# Nanobody variants against dTDP-4-dehydrorhamnose 3,5-epimerase

The target was dTDP-4-dehydrorhamnose 3,5-epimerase from Pseudomonadota.

Target sequence: MNLTPTPLPGVMVVTSRPHTDPRGSFARLFCERELAGVLDGRRIVQINHSRTAAVGALRGMHFQRAPHAEMKLVRCLSGRVWDVAVDLRADSPTFLQWHAEELTPDNQRMLLIPEGCAHGFQVLAPNSELLYLHTACYTPEAEGGVRHDDPALGIRWPLPVMDLSPRDRSHPLIDDQFGRAP

Starting nanobody, numbered sequentially rather than by an antibody scheme: QVQLQESGGGLVQAGGSLRLSCATSTHISDNLIVAWFRQAPGKEREFVAVLYVRNDRTDYANSVKNRFTISRDNAKNTVYLQMNSLKPEDTAVYYCAAILLDSGKPFGDSPYNWGQGTQVTVSS

Backbone model:
Amino acid sequence: MNLTPTPLPGVMVVTSRPHTDPRGSFARLFCERELAGVLDGRRIVQINHSRTAAVGALRGMHFQRAPHAEMKLVRCLSGRVWDVAVDLRADSPTFLQWHAEELTPDNQRMLLIPEGCAHGFQVLAPNSELLYLHTACYTPEAEGGVRHDDPALGIRWPLPVMDLSPRDRSHPLIDDQFGRAP
Amino acid sequence: QVQLQESGGGLVQAGGSLRLSCATSTHISDNLIVAWFRQAPGKEREFVAVLYVRNDRTDYANSVKNRFTISRDNAKNTVYLQMNSLKPEDTAVYYCAAILLDSGKPFGDSPYNWGQGTQVTVSS
């Protein structure tokens, strides 16, 4: 597997190298040894699968607060998504900047998103399926979010937004107090 | 668009050291991200090291961590890769690559600009 740094420090593209012949293909999706440097002692403790039906459907922008912060790796198993990381680390040189990757089965890409970043995606093909590898368990009381349309972020979404959940409509706008401890 | 020129490659014995240089066509500004990649014969290009100039944050591939150091000299418009404790498996063409970010705009999808590469050969 190959790693490529993005403009957001610690946000990486992980690309698989499938073995392909006329019968089909075989690809390594995760290897603790190959990813040891970026995992840096973290372990994958949950794996989740999602299927999102409608083109234009958007989920995000989600994170978990310390001490339940997580790194996640996100891969498209079927369909096509616009996958976005937002830098919410207050001391980061790229605070409030975003980076996006198109994820498809064919391009073999995963987006690696470290702690302190929010994640969201927009569906570009019907019935798109994502695989998530998580370094922390789902912890509802630690959930947070920022709005996908927050002017402070300026995220460019390829399609009109569809099927936004009530939760994702209700995330607060970013203000000058963002990132401060409760 | 940043133009990049690598130098400093050559032949070195295992356990030895070598310093690669990447001369940039522009000043090394806070909006510059510089990375080193390498490609061994028959293999795909792989990430080695990255420098985020704004805060001097660095990240390294696991295979080179604690042996290689990326650094800069703004007066010379140059980024360096110091390679210590070299091994035969470090033999590759080493590429410098950079992204110059546009101030005041979201980064979005920003591709690397690539140098020509410099050969490093580590003999046993």

Binding was never measured, and every structure and outcome described here is a computational prediction.

## 1. Y52V

The swap Y52V, in the binder's CDR2, was predicted to be strongly deleterious. In the starting design, Y52 hydrogen-bonded to the backbone of target T6 and lay against the loop residues P7, L8 and P9. With valine, no reliable binding pose emerged. Valine lacks both the ring and the hydroxyl, so it probably could neither cover this loop nor anchor to it.

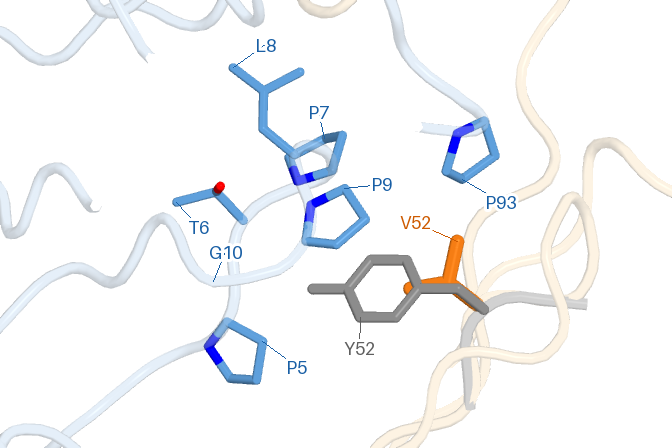
Y52V overlaid on the earlier pose near target T6 to P9, with the old side chain gray, the new one orange and target residues blue. The close-ups each come from a single predicted structure, whose polar contacts are dashed; the text counts only contacts that most of the models share.

## 2. F107Q

With F107Q in CDR3, the modelled interface improved. Phenylalanine had only grazed target W98, and glutamine grazed W98 and H99, while binder R54 lost its hydrogen bond to the backbone of target P93. These contacts did not explain the gain, although a polar side chain may suit a position that buries so little. This variant became the current lead.

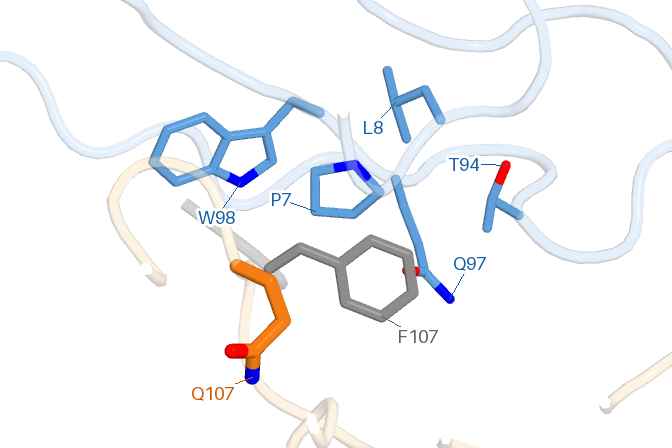
F107Q with target P7, L8, Q97 and W98.

## 3. Y52I and G108F

Combining Y52I with G108F in CDR3 made the modelled interface deteriorate sharply, and the binder could not be placed with confidence. In the current lead, Y52 held the target's T6 to P9 loop, and G108 formed a main-chain hydrogen bond with target A100. Either swap could have done harm, but isoleucine shares the shortcomings of valine at position 52.

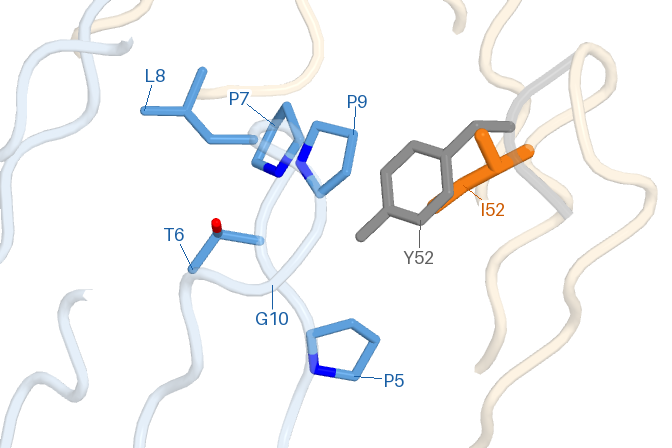
Y52I beside target P5 to G10.

## 4. P106S and Y112L

The CDR3 pair P106S and Y112L was predicted to be highly deleterious. Serine gained a hydrogen bond to the backbone of target W98, which proline had only brushed. However, Y112 had rested on target T4 and hydrogen-bonded to the backbone of P5, and leucine made no lasting contact. Losing the tyrosine's hold on that strand seemed the likelier cause, though the swaps were not separated.

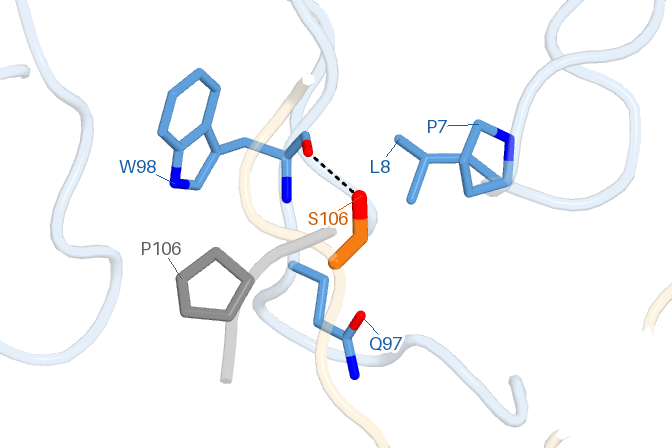
P106S near target Q97 and W98, with the old binder overlaid on the new pose.

## 5. N55R and G108F

When N55R in CDR2 accompanied G108F, the modelled interface deteriorated. Position 55 traded contact with target P93 for a hydrogen bond to the backbone of D91. F108 settled against target W82 and A100 in place of glycine's main-chain bond to A100, and binder Y112 lost contact with target T4. A ring could evidently fit at 108, but the new contacts apparently did not repay the lost ones.

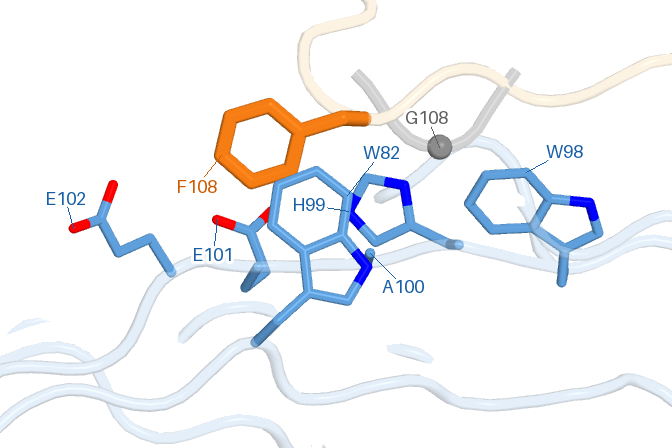
G108F with target W82 and W98 to E102.

## 6. I33A and R57N

A large deterioration of the modelled interface followed I33A in CDR1 together with R57N in CDR2. No dependable pose remained. I33 had pressed against target P7, while R57 had lain on P9, close to the similarly charged target R89. Asparagine should have removed that repulsion, but both swaps shortened side chains that covered prolines, which may have mattered more.

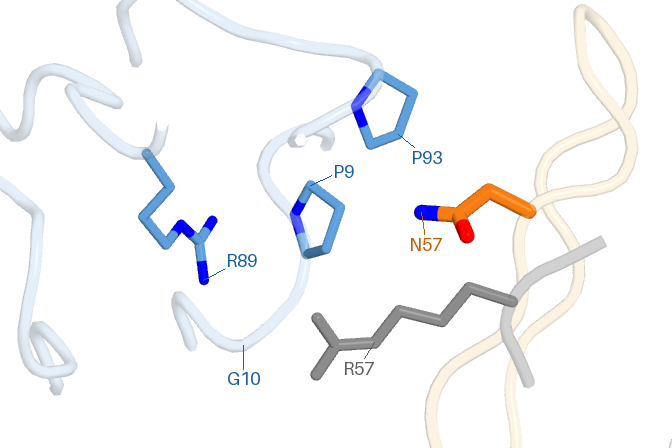
R57N with target P9, G10, R89 and P93.

## 7. G108M and Y112N

Together, G108M and Y112N were predicted to be severely deleterious, leaving the binder's placement uncertain. The swaps added bulk where G108 bonded to the main chain of target A100 and removed the tyrosine that met target T4 and P5. As with Y112L, a smaller residue at 112 may have been unable to reach that strand, but methionine could also have contributed.

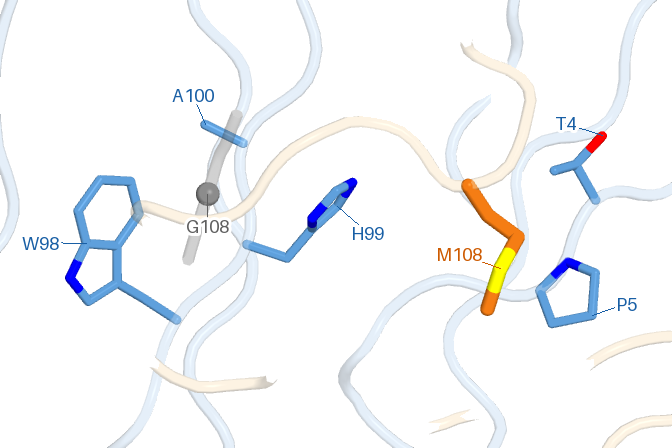
G108M overlaid on the earlier pose near target W98, H99 and A100.

## 8. Y52V and Q107L

The modelled interface deteriorated greatly with Y52V plus Q107L, and no trustworthy pose was found. Q107 had made only glancing contact with target W98 and H99, whereas Y52 had engaged T6 to P9. Since Y52V alone had already disrupted the starting design, this variant said little about leucine at 107.

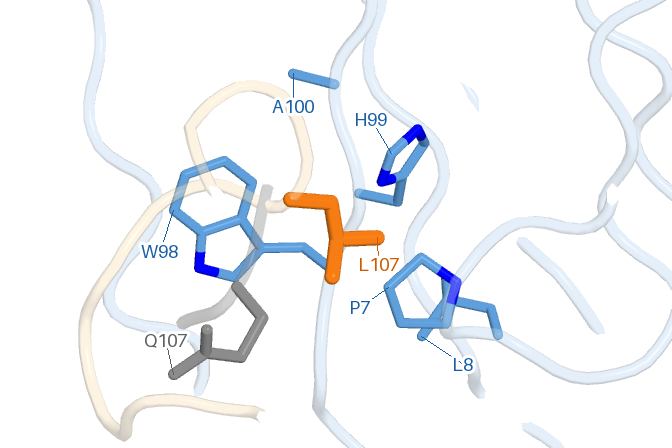
Q107L overlaid on the earlier pose near target W98, H99 and A100.

## 9. Y52D

On its own, Y52D was predicted to be strongly deleterious. The tyrosine's contacts with target T6 to P9 gave way to an unresolved binding mode. Aspartate is short and charged, a poor match for proline and leucine, and when ionized it cannot donate a hydrogen bond to a backbone carbonyl.

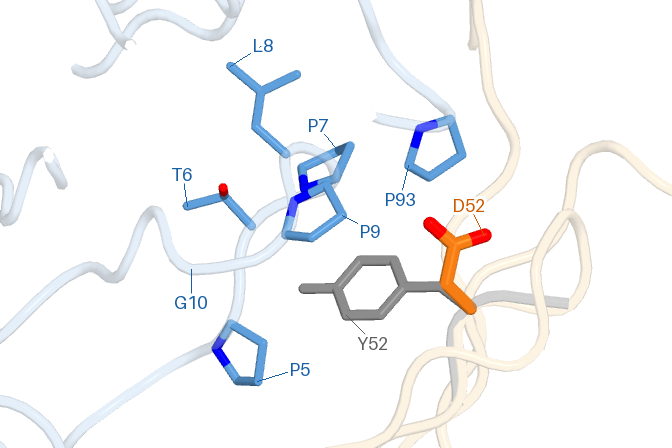
Y52D overlaid on the earlier pose near target T6 to P9.

## 10. N55P and G108S

Under N55P and G108S, the modelled interface deteriorated substantially. Position 55 moved from target P93 to P9, and S108 touched target W98 and H99 instead of bonding to A100. Binder F47 reached target L3, while binder N62 and K65 bonded to the backbones of target R33 and G37, respectively. Meanwhile, Y52 lost target P7, Y112 lost T4 and N62 stopped packing on G37. Such scattered changes suggested that the whole binder had shifted, gaining peripheral contacts at the expense of central ones.

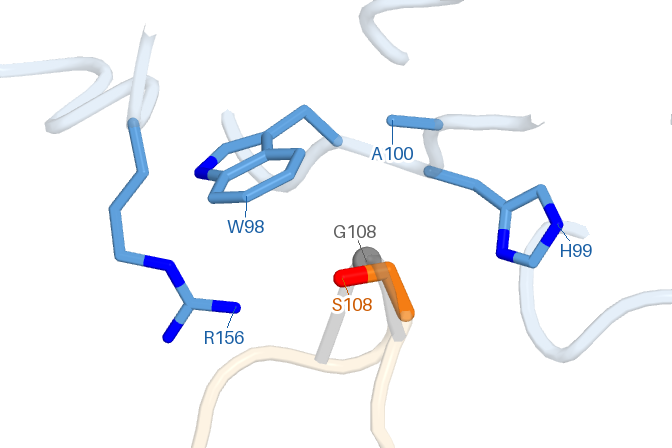
G108S with target W98, H99, A100 and R156.

## 11. Y52W and N55I

The CDR2 swaps Y52W and N55I were predicted to be very deleterious. Y52 had covered target P7 to P9 and N55 had touched P93, but the variant had no convincing pose. Tryptophan is aromatic, yet it is wider than tyrosine and places its hydrogen-bond donor differently. An aromatic ring alone may therefore be insufficient, although N55I clouded that reading.

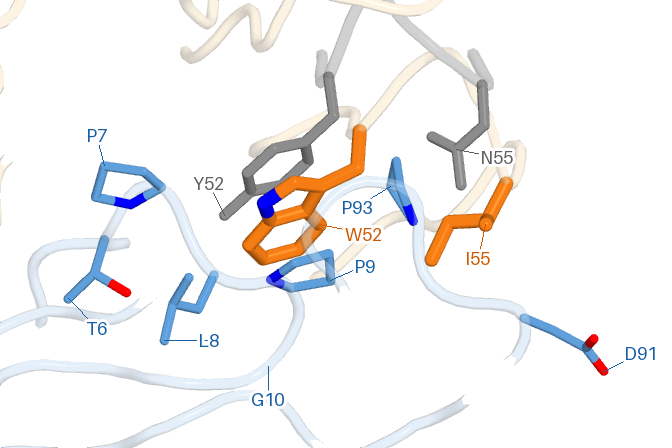
Y52W and N55I with target T6 to G10, D91 and P93.

## 12. R54Y

Introducing R54Y in CDR2 caused a steep deterioration of the modelled interface. Tyrosine lay against target P93 just as arginine had, so the visible changes were elsewhere. Binder Y52 lost target P7, N55 lost P93 and N62 lost G37, while F47 gained L3. Much of this echoed variant 10, suggesting that the rigid ring displaced the binder where the flexible arginine had adapted.

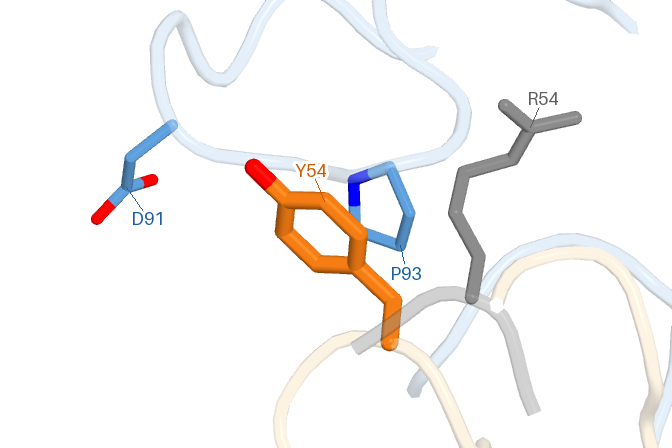
R54Y with target D91 and P93.

## 13. Y52S and R54M

Y52S paired with R54M was predicted to be highly deleterious, and no credible complex resulted. The original residues had contacted the target's T6 to P9 loop and P93, respectively. Serine retains a hydroxyl, but on a side chain probably too short to bond like tyrosine or cover the loop. The effect of methionine could not be read separately.

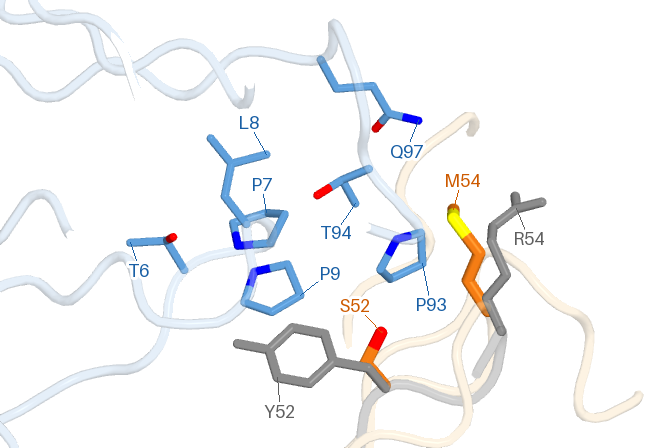
Y52S and R54M overlaid on the earlier pose near target T6 to P9 and P93.

## 14. I33L and N55G

The combination of I33L and N55G was predicted to be beneficial. Both positions actually made less contact: L33 only skimmed target T6 and P7, and G55 scarcely reached P93. Elsewhere, binder Q107 came to rest more firmly on target W98. Glycine may have let CDR2 relax, but the contacts offered no clear explanation and neither swap was tested alone. This variant became the current lead, retaining Q107.

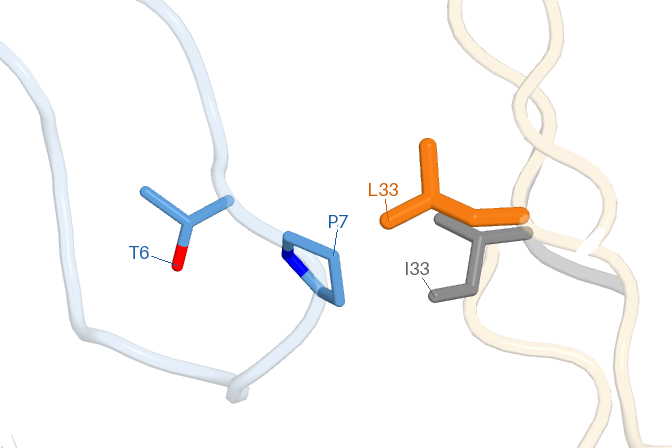
I33L with target T6 and P7.

## 15. Y52R and P106Y

With Y52R and P106Y, the modelled interface deteriorated drastically and the pose became unreliable. Y52 had still held target T6 to P9, while P106 had lightly touched Q97 and W98. Arginine has length and hydrogen-bond donors, but brings a charge to a largely nonpolar patch. Replacing proline might also have loosened CDR3.

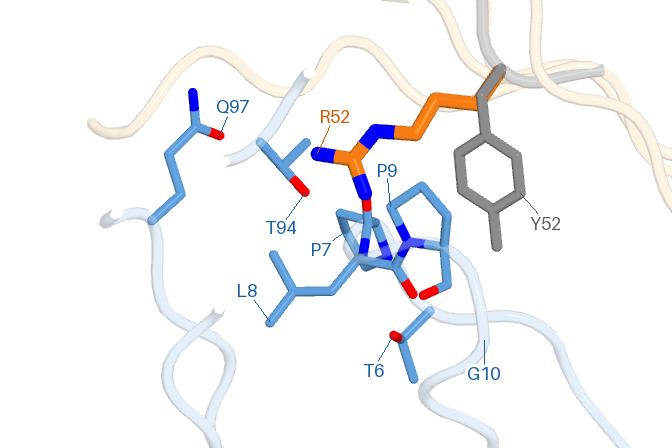
Y52R overlaid on the earlier pose near target T6 to G10.

## 16. L33I and G108A

The modelled interface improved when L33I, a return to the original residue, was combined with G108A. Isoleucine restored firm contact with target P7. G108 had by then only brushed target H99 and A100, whereas alanine nestled against W82, W98 and A100. Its methyl group plausibly filled a small nonpolar space on these strands, though either swap could have supplied the gain. This variant became the current lead, keeping G55 and Q107.

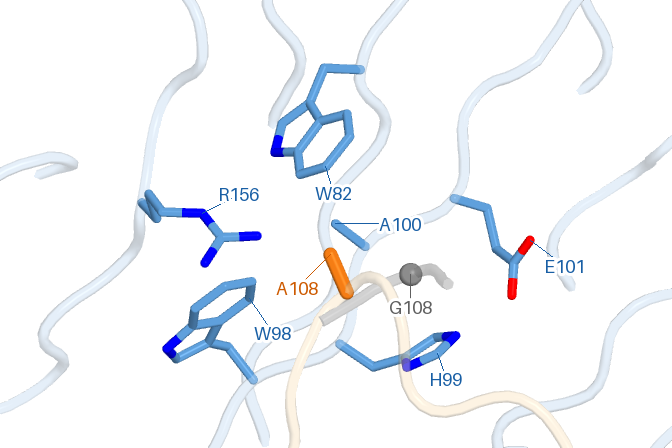
G108A with target W82, W98, H99, A100 and R156.

## 17. I33E

The single swap I33E was predicted to be severely deleterious. Isoleucine had sat against target P7, and with glutamate the binder found no well-defined position. A proline ring offers a carboxylate no partner, so burying that charge was probably costly.

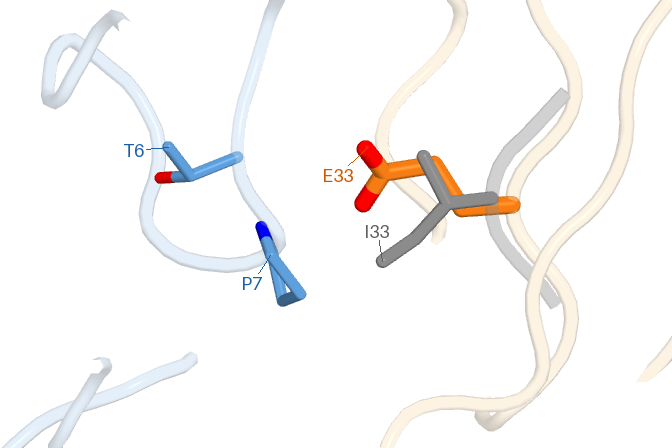
I33E overlaid on the earlier pose beside target T6 and P7.

## 18. I33F and V50E

Making I33F alongside V50E in CDR2 led to a major deterioration of the modelled interface, with no pose that could be trusted. I33 and V50 had covered target P7 and P5, respectively. Phenylalanine may have crowded P7, glutamate may have put a charge against P5, or both.

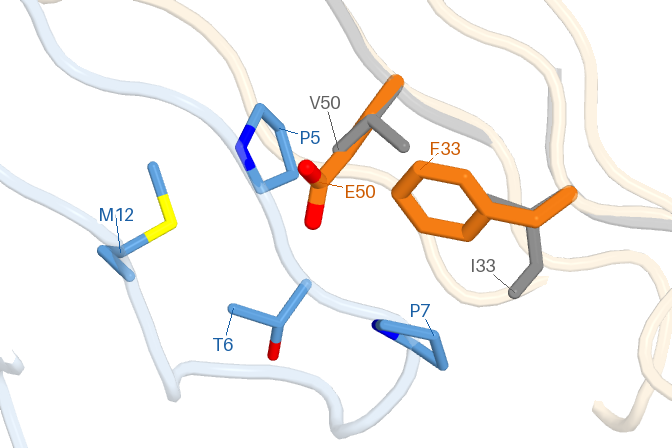
I33F and V50E overlaid on the earlier pose near target P5, T6, P7 and M12.

## The final design

Variant 16 was the best overall. It differed from the start by N55G, F107Q and G108A, and its modelled interface was greatly improved and confidently predicted.

Final sequence: QVQLQESGGGLVQAGGSLRLSCATSTHISDNLIVAWFRQAPGKEREFVAVLYVRGDRTDYANSVKNRFTISRDNAKNTVYLQMNSLKPEDTAVYYCAAILLDSGKPQADSPYNWGQGTQVTVSS

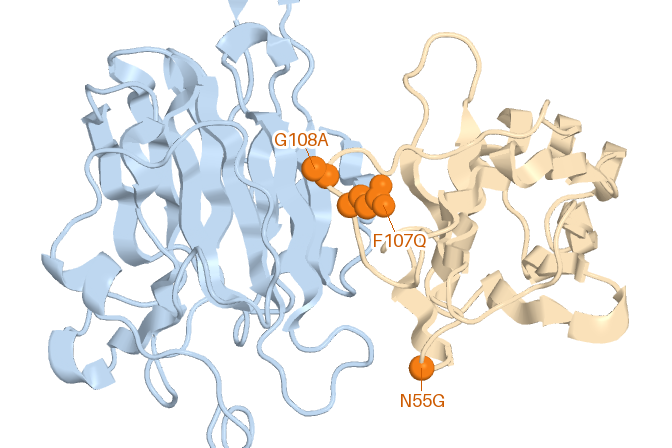
The whole final complex, with the target pale blue, the binder pale orange and the side chains that differ from the start as orange spheres.

## What the predictions favor for this target

The predictions favored nonpolar cover for the target's proline-rich stretch from T4 to P9, anchored by hydrogen bonds to its backbone. Binder Y52 supplied both, and every variant that replaced it fared far worse. Y112 played a similar role at target T4 and P5, although it was only changed alongside other residues. Binder F37, F47 and V50 surrounded target P5, while I33, I99, L101 and P106 gathered around P7. Position 33 appeared to need a medium-sized aliphatic side chain, preferably isoleucine.

On the target's W82, W98 and A100 patch, the best design carried a small alanine at binder 108, next to a polar glutamine at 107. Near target P93, arginine was preferred to tyrosine at binder 54, and glycine at 55 featured in the better designs. The salt bridge from binder E44 to target R17 was present in both the starting and final designs, but was never tested.

The models argued against replacing either anchoring tyrosine, placing acidic groups against the target's prolines, or accepting new peripheral contacts that come with a weaker hold on T4 to P9.